# Fitting a nanobody to the helical face of HPr

A surface that mixes nonpolar side chains with polar and charged groups sets a binder two tasks at once: it must cover the former closely without stranding the latter away from water or a hydrogen-bonding partner. A largely helical face of HPr, a phosphocarrier protein from Bacillota, posed this problem for a nanobody of 122 residues. All structures and changes in binding described here came from computation, not experiment.

Target sequence: MTQRTVTIKTSLDARQAAYFVQTASKFNSEIQVSVEDKKINAKSIMGTIALNMKEGQTATIFADGADEALAVEELAAVLC

Starting nanobody: QVQLQESGGGLVQAGGSLRLSCAASGNTSGIEVTGWYRQAPGKEREFVAGILVNGVTDYADSVKGRFTISRDNAKNTVYLQMNSLKPEDTAVYYCAVLASSGRGYSLEFSYWGQGTQVTVSS

Co-folded model of the target and the binder:
Amino acid sequence: MTQRTVTIKTSLDARQAAYFVQTASKFNSEIQVSVEDKKINAKSIMGTIALNMKEGQTATIFADGADEALAVEELAAVLC
Amino acid sequence: QVQLQESGGGLVQAGGSLRLSCAASGNTSGIEVTGWYRQAPGKEREFVAGILVNGVTDYADSVKGRFTISRDNAKNTVYLQMNSLKPEDTAVYYCAVLASSGRGYSLEFSYWGQGTQVTVSS
């Protein structure tokens, strides 16, 4: 299990939210994202929409699996 | 703008199946997510299933294994195959889309259909 905390650089619009979920779905790891006490499955379309990630918020990405390090790296890059 | 038309609802016995359709028309090029929601009388609207333009799918826990969302790109139509239906699946089912024409800080479904009634009798 690994985690990484980032500051969100740009509020997610519909395209970027879809891209985030698509990116997360490429990995075999279980992946969660936490923002302001909400923690959701990063592979969930509805969960990601519900986070409503905004510029300046702090997000923590959690991954647990064989590809966990690459997963946190790539998802952090989508957010920052 | 985008117009959404649901079809395929109806009355079915418990254990039966229905396939809902959501046909999209208008300026559909910006659609990123299509979702199905449902609302039973006296309850809040709840998420059922969603599909990204690239084929990634998501389901509410209550329907996983029973419902399948799919997309026919040639027809601009998203389907919801509902198997093993239960009386608690009774609701008006709404199709909705999340489109990229939007604001950089808000993620709200941009367009909604009128809904189609699904009634599952015991």

Residues are numbered sequentially along each chain, not by an antibody scheme. In the starting model, the nanobody's three binding loops (CDR1, CDR2 and CDR3) and part of its framework met a patch that included the target's A14, R15, Q22, I45, M46 and I49. Each variant was made from, and compared with, the best design so far, called the parent.

## 1. Position 52

Changing L to T at position 52, in CDR2, gave a variant far superior by the score. The leucine had lain against the target's A18, V21, Q22 and I45. Threonine kept only Q22 and I45, but added a hydrogen bond to Q22. The binder's V56 also reached Q22, while its Y37 lost contact with the target's M46.

A small side chain with both a methyl and a hydroxyl probably suited this boundary between nonpolar and polar surface. The variant became the parent.

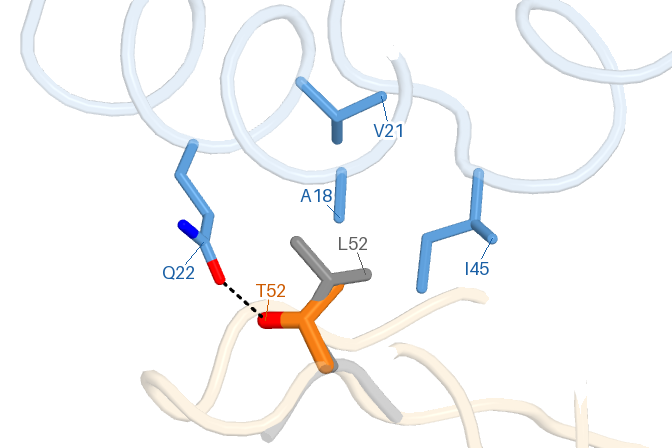
L to T at position 52 beside the target's A18, V21, Q22 and I45, with the old side chain gray, the new one orange and target residues blue. Each close-up shows one of several predicted models, with close polar atoms joined by dashes; some don't hold up in repeat predictions, and the text doesn't count them.

## 2. Positions 58, 105 and 109

The combination of D to Y at position 58, Y to T at position 105 and F to L at position 109 was inferior by the score, and the nanobody adopted a different pose. In CDR2, D58 had hydrogen-bonded to the target's S44 and the backbone of I45 and M46; tyrosine instead rested on A14, A17 and I49.

In CDR3, position 105 exchanged a glancing contact with the target's K54 for a backbone hydrogen bond with its D37. Position 109 kept the target's M46 but lost I49. No single change could be blamed, and the parent was retained.

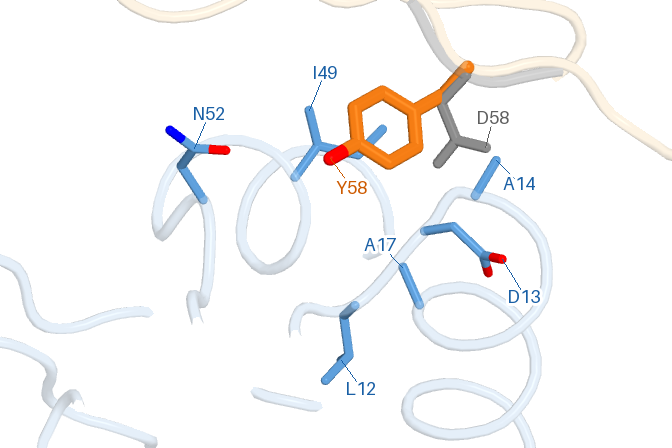
D to Y at position 58 near the target's A14, A17 and I49, with the old binder laid onto the new pose.

## 3. Positions 52, 57 and 58

Far inferior by the score was a CDR2 variant combining T to Y at position 52, T to Y at position 57 and D to V at position 58. It could not be placed reliably on the target. The changes removed the side chains that had hydrogen-bonded to the target's Q22 and S44, along with a threonine that only grazed I45. Lost bonds or added bulk could each have contributed.

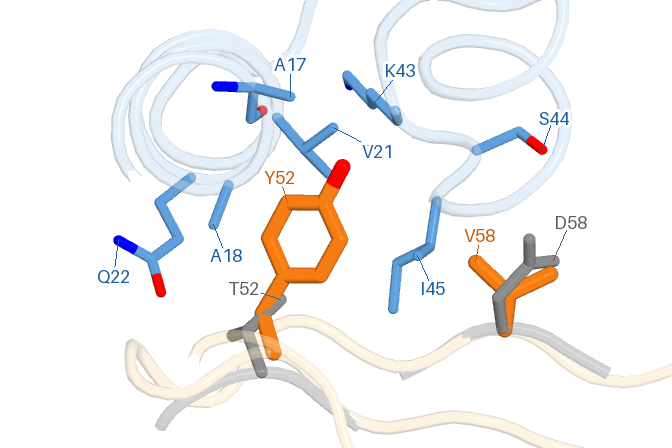
T to Y at position 52 and D to V at position 58, laid onto the parent's pose near the target's Q22, S44 and I45.

## 4. Position 58

On its own, D to N at position 58 proved far inferior by the score and left the pose uncertain. Asparagine is nearly the size of aspartate, but replaces one oxygen with a hydrogen-bond donor and carries no charge. The parent's bonds to the target's S44 and the backbone of I45 and M46 therefore seemed to depend on a carboxylate, which can accept hydrogen bonds at both oxygens.

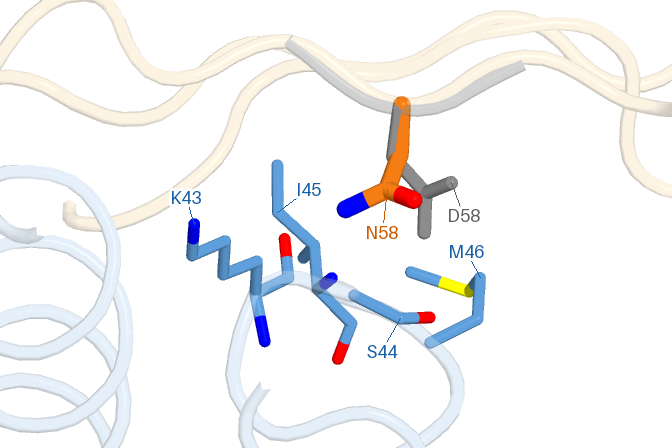
D to N at position 58, laid onto the parent's pose beside the target's K43, S44, I45 and M46.

## 5. Position 109

With F to V at position 109, the design was far inferior by the score, and no dependable pose emerged. The phenylalanine had covered the target's M46 and I49. Valine is also nonpolar, but was probably too short to span the two.

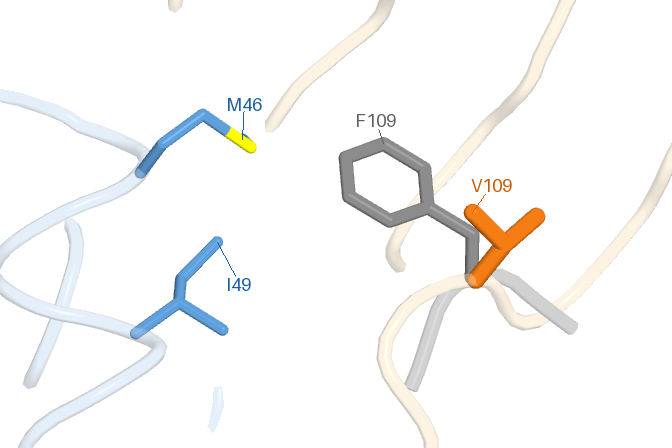
F to V at position 109, laid onto the parent's pose beside the target's M46 and I49.

## 6. Position 32

The change of E to Y at position 32, in CDR1, was superior by the score. Glutamate had touched the target's A14 and R15 and formed a salt bridge with R15. Tyrosine kept both contacts without the bridge. An exposed ion pair often gains little because it competes with water, and a broad ring may have covered this surface better. The variant became the parent.

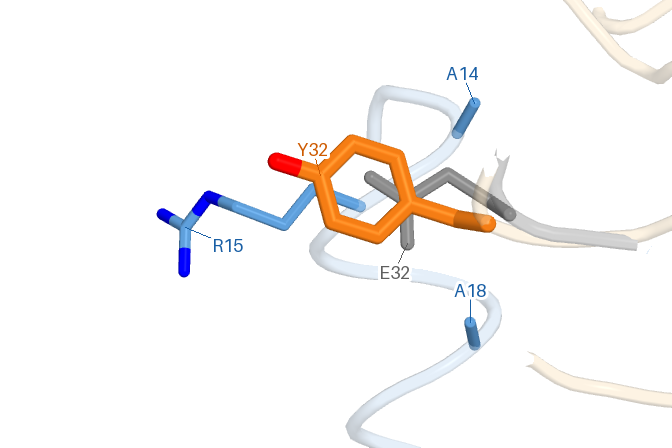
E to Y at position 32 beside the target's A14, R15 and A18.

## 7. Positions 105, 107 and 110

Together, Y to S at position 105, L to P at position 107 and S to N at position 110 made a variant superior by the score. The old residues at 105 and 107 had formed backbone hydrogen bonds, both with the target's N52 and the former also with K54. Serine at 105 merely brushed L12, D13 and A14, while proline kept the leucine's contacts with D13 and I49 and added A17. The binder's S106 gained a hydrogen bond to the target's K54, and position 110 made no lasting contact before or after.

Proline restricts the backbone and may have steadied CDR3, but the credit belonged to the set. All three changes were carried forward.

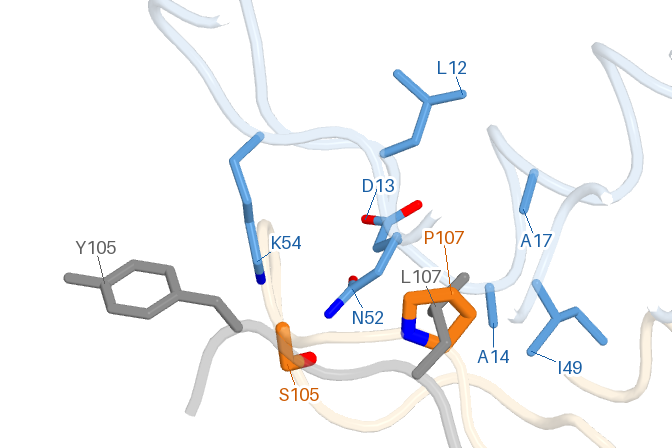
L to P at position 107 and Y to S at position 105 near the target's D13, A17, I49, N52 and K54.

## 8. Positions 58, 107 and 109

A variant carrying D to H at position 58, P to Y at position 107 and F to L at position 109 was far inferior by the score. It had no trustworthy pose from which to read contacts. The carboxylate beside the target's S44, the proline against A17 and the aromatic ring over M46 and I49 had all gone at once, so their effects could not be separated.

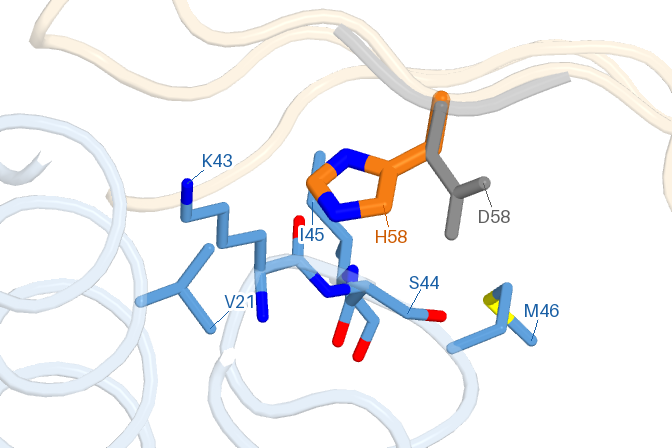
D to H at position 58, laid onto the parent's pose near the target's S44, I45 and M46.

## 9. Position 51

Changing I to V at position 51 left the design about level with the parent by the score. Both CDR2 side chains only grazed the target's I45, so losing one carbon apparently mattered little. The isoleucine was kept.

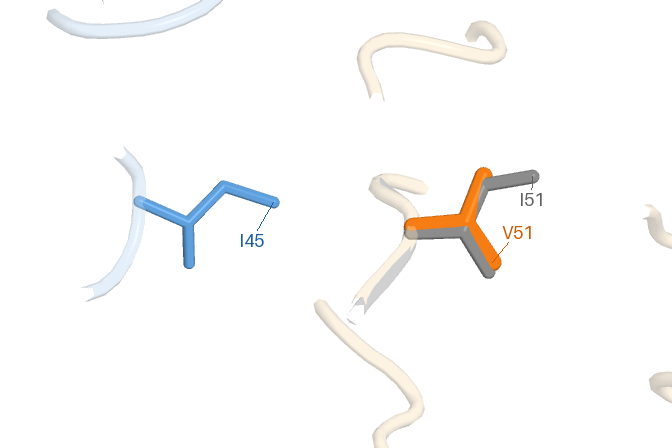
I to V at position 51 near the target's I45.

## 10. Position 107

The variant with P to N at position 107 was far inferior by the score. Asparagine formed a hydrogen bond to the target's N52, but gave up the proline's packing on D13, A17 and I49. The binder's S106 also lost its hydrogen bonds to the target's N52 and K54. The new bond evidently did not repay these losses, which suggested that position 107 needed nonpolar packing and helped to orient its neighbor.

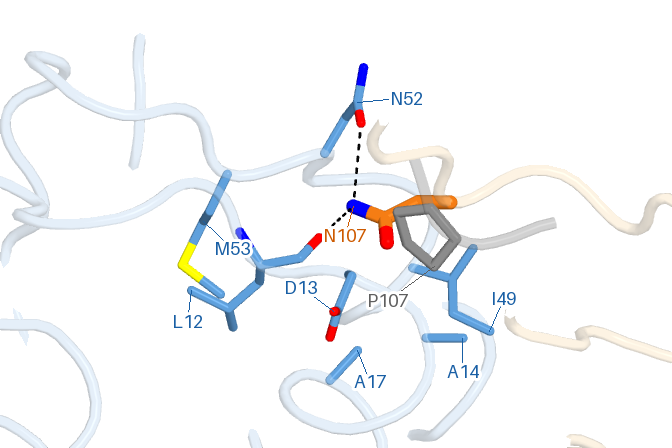
P to N at position 107 near the target's D13, A17, I49 and N52.

## 11. Position 54

By the score, N to Q at position 54 was roughly equivalent to the parent. Both amides lay against the target's Q22, and the glutamine variant added a backbone hydrogen bond to it. The contacts did not explain why this brought no gain, and asparagine stayed.

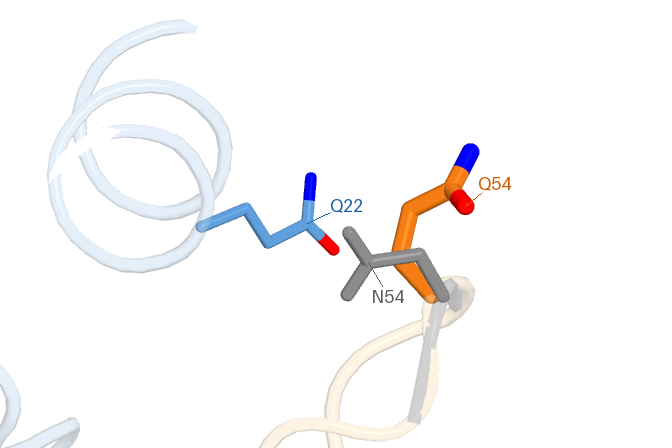
N to Q at position 54 beside the target's Q22.

## 12. Position 32

The reverse change, Y to E at position 32, was inferior by the score. Glutamate restored the salt bridge with the target's R15 and, like tyrosine, touched A14 and R15. The preference for the ring thus held with the altered CDR3, supporting the inference that coverage mattered more here than charge pairing.

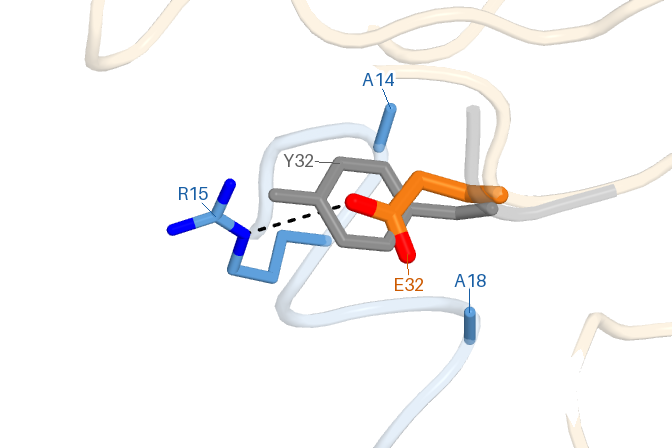
Y to E at position 32 beside the target's A14, R15 and A18.

## 13. Position 109

Made alone, F to L at position 109 was far inferior by the score. Where phenylalanine had covered the target's M46 and I49, leucine scarcely reached M46. The binder's P107 gained a contact with the target's N52, but S106 lost its hydrogen bond to K54. Taken with the valine result, this implied that a smaller aliphatic side chain could not replace the ring.

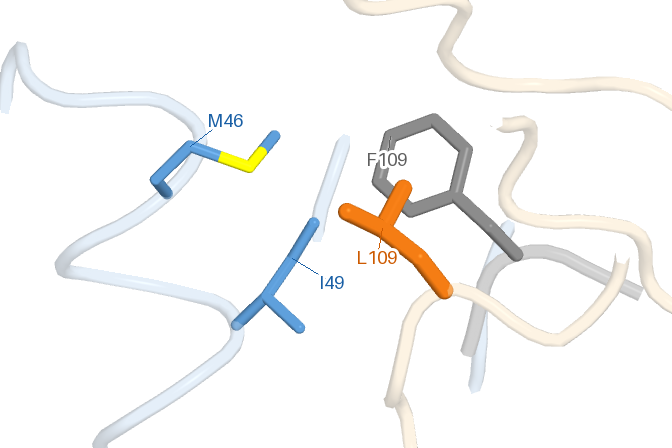
F to L at position 109 beside the target's M46 and I49.

## 14. Position 108

Reversing a charge with E to R at position 108 gave a variant comparable to the parent by the score. Neither residue held a steady contact with the target, which probably explained the tolerance between two CDR3 residues that did. Glutamate was retained.

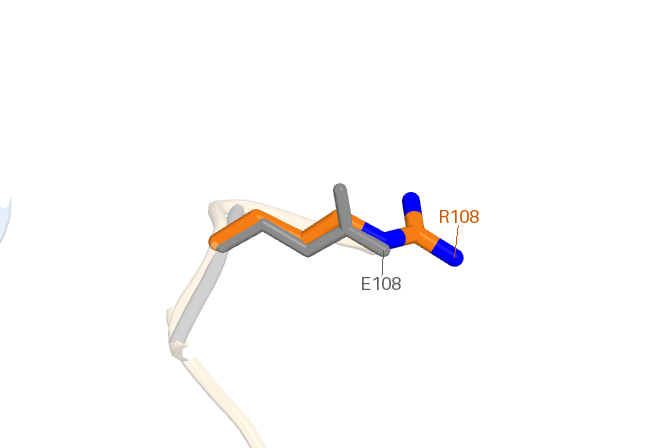
E to R at position 108, with no target residue close enough to be drawn.

## 15. Position 103

The change of R to K at position 103 was essentially neutral by the score. Both CDR3 side chains were positively charged and only skimmed the target's D13, so little changed at the interface. The parent stood.

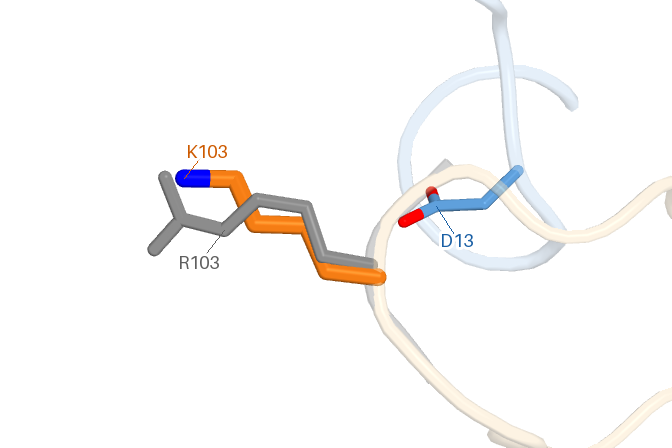
R to K at position 103 near the target's D13.

## 16. Position 53

With V to M at position 53, the variant was neither clearly superior nor inferior by the score. The longer CDR2 side chain, like valine, made only marginal contact with the target's Q22, and it was not adopted.

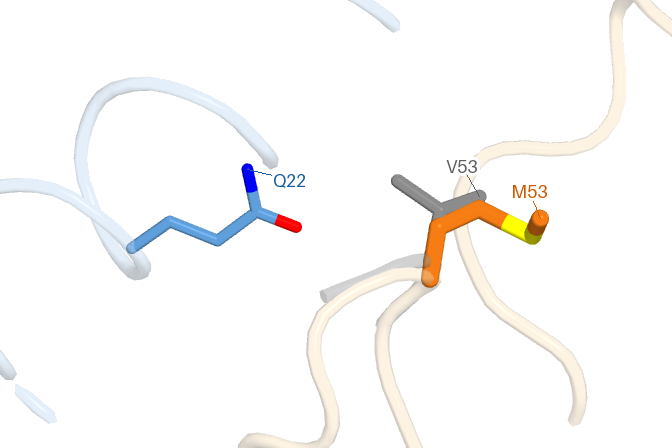
V to M at position 53 near the target's Q22.

## The resulting design

Variant 7 was the best overall. It was far superior to the start by the score, and its interface was predicted with confidence. It differed from the start by Y32, T52, S105, P107 and N110.

Final nanobody: QVQLQESGGGLVQAGGSLRLSCAASGNTSGIYVTGWYRQAPGKEREFVAGITVNGVTDYADSVKGRFTISRDNAKNTVYLQMNSLKPEDTAVYYCAVLASSGRGSSPEFNYWGQGTQVTVSS

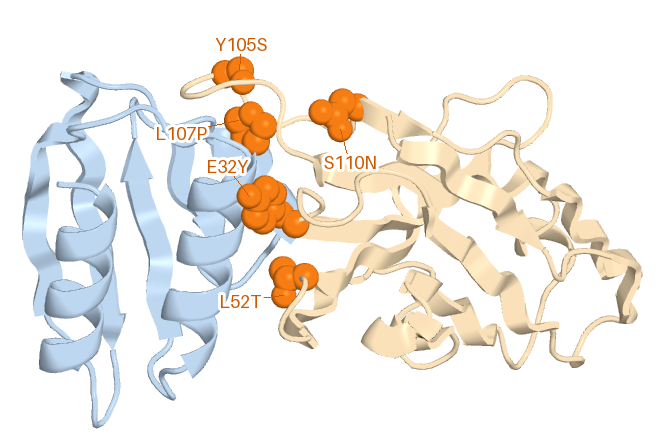
The whole final complex, with the target pale blue, the binder pale orange and the side chains that differ from the start as orange spheres.

## What this target wanted

The predictions favored nonpolar coverage of the target's I45, M46 and I49, edged by well-matched polar groups. On the binder, this meant phenylalanine at 109 across M46 and I49, supported by V33, F47 and L98, whose roles went untested. It also meant aspartate at 58 for the target's S44 and adjoining backbone, a small hydroxyl-bearing residue at 52 for Q22, and tyrosine at 32 against A14 and R15. Proline at 107 fitted against the target's D13, A17 and I49, with the binder's S106 hydrogen-bonding to N52 and K54.

The predictions disfavored removing the carboxylate at 58, shrinking the ring at 109, placing a polar amide at 107, or trading the ring at 32 for a salt bridge. The substitutions tried at 51, 53, 54, 103 and 108 made little difference to predicted binding.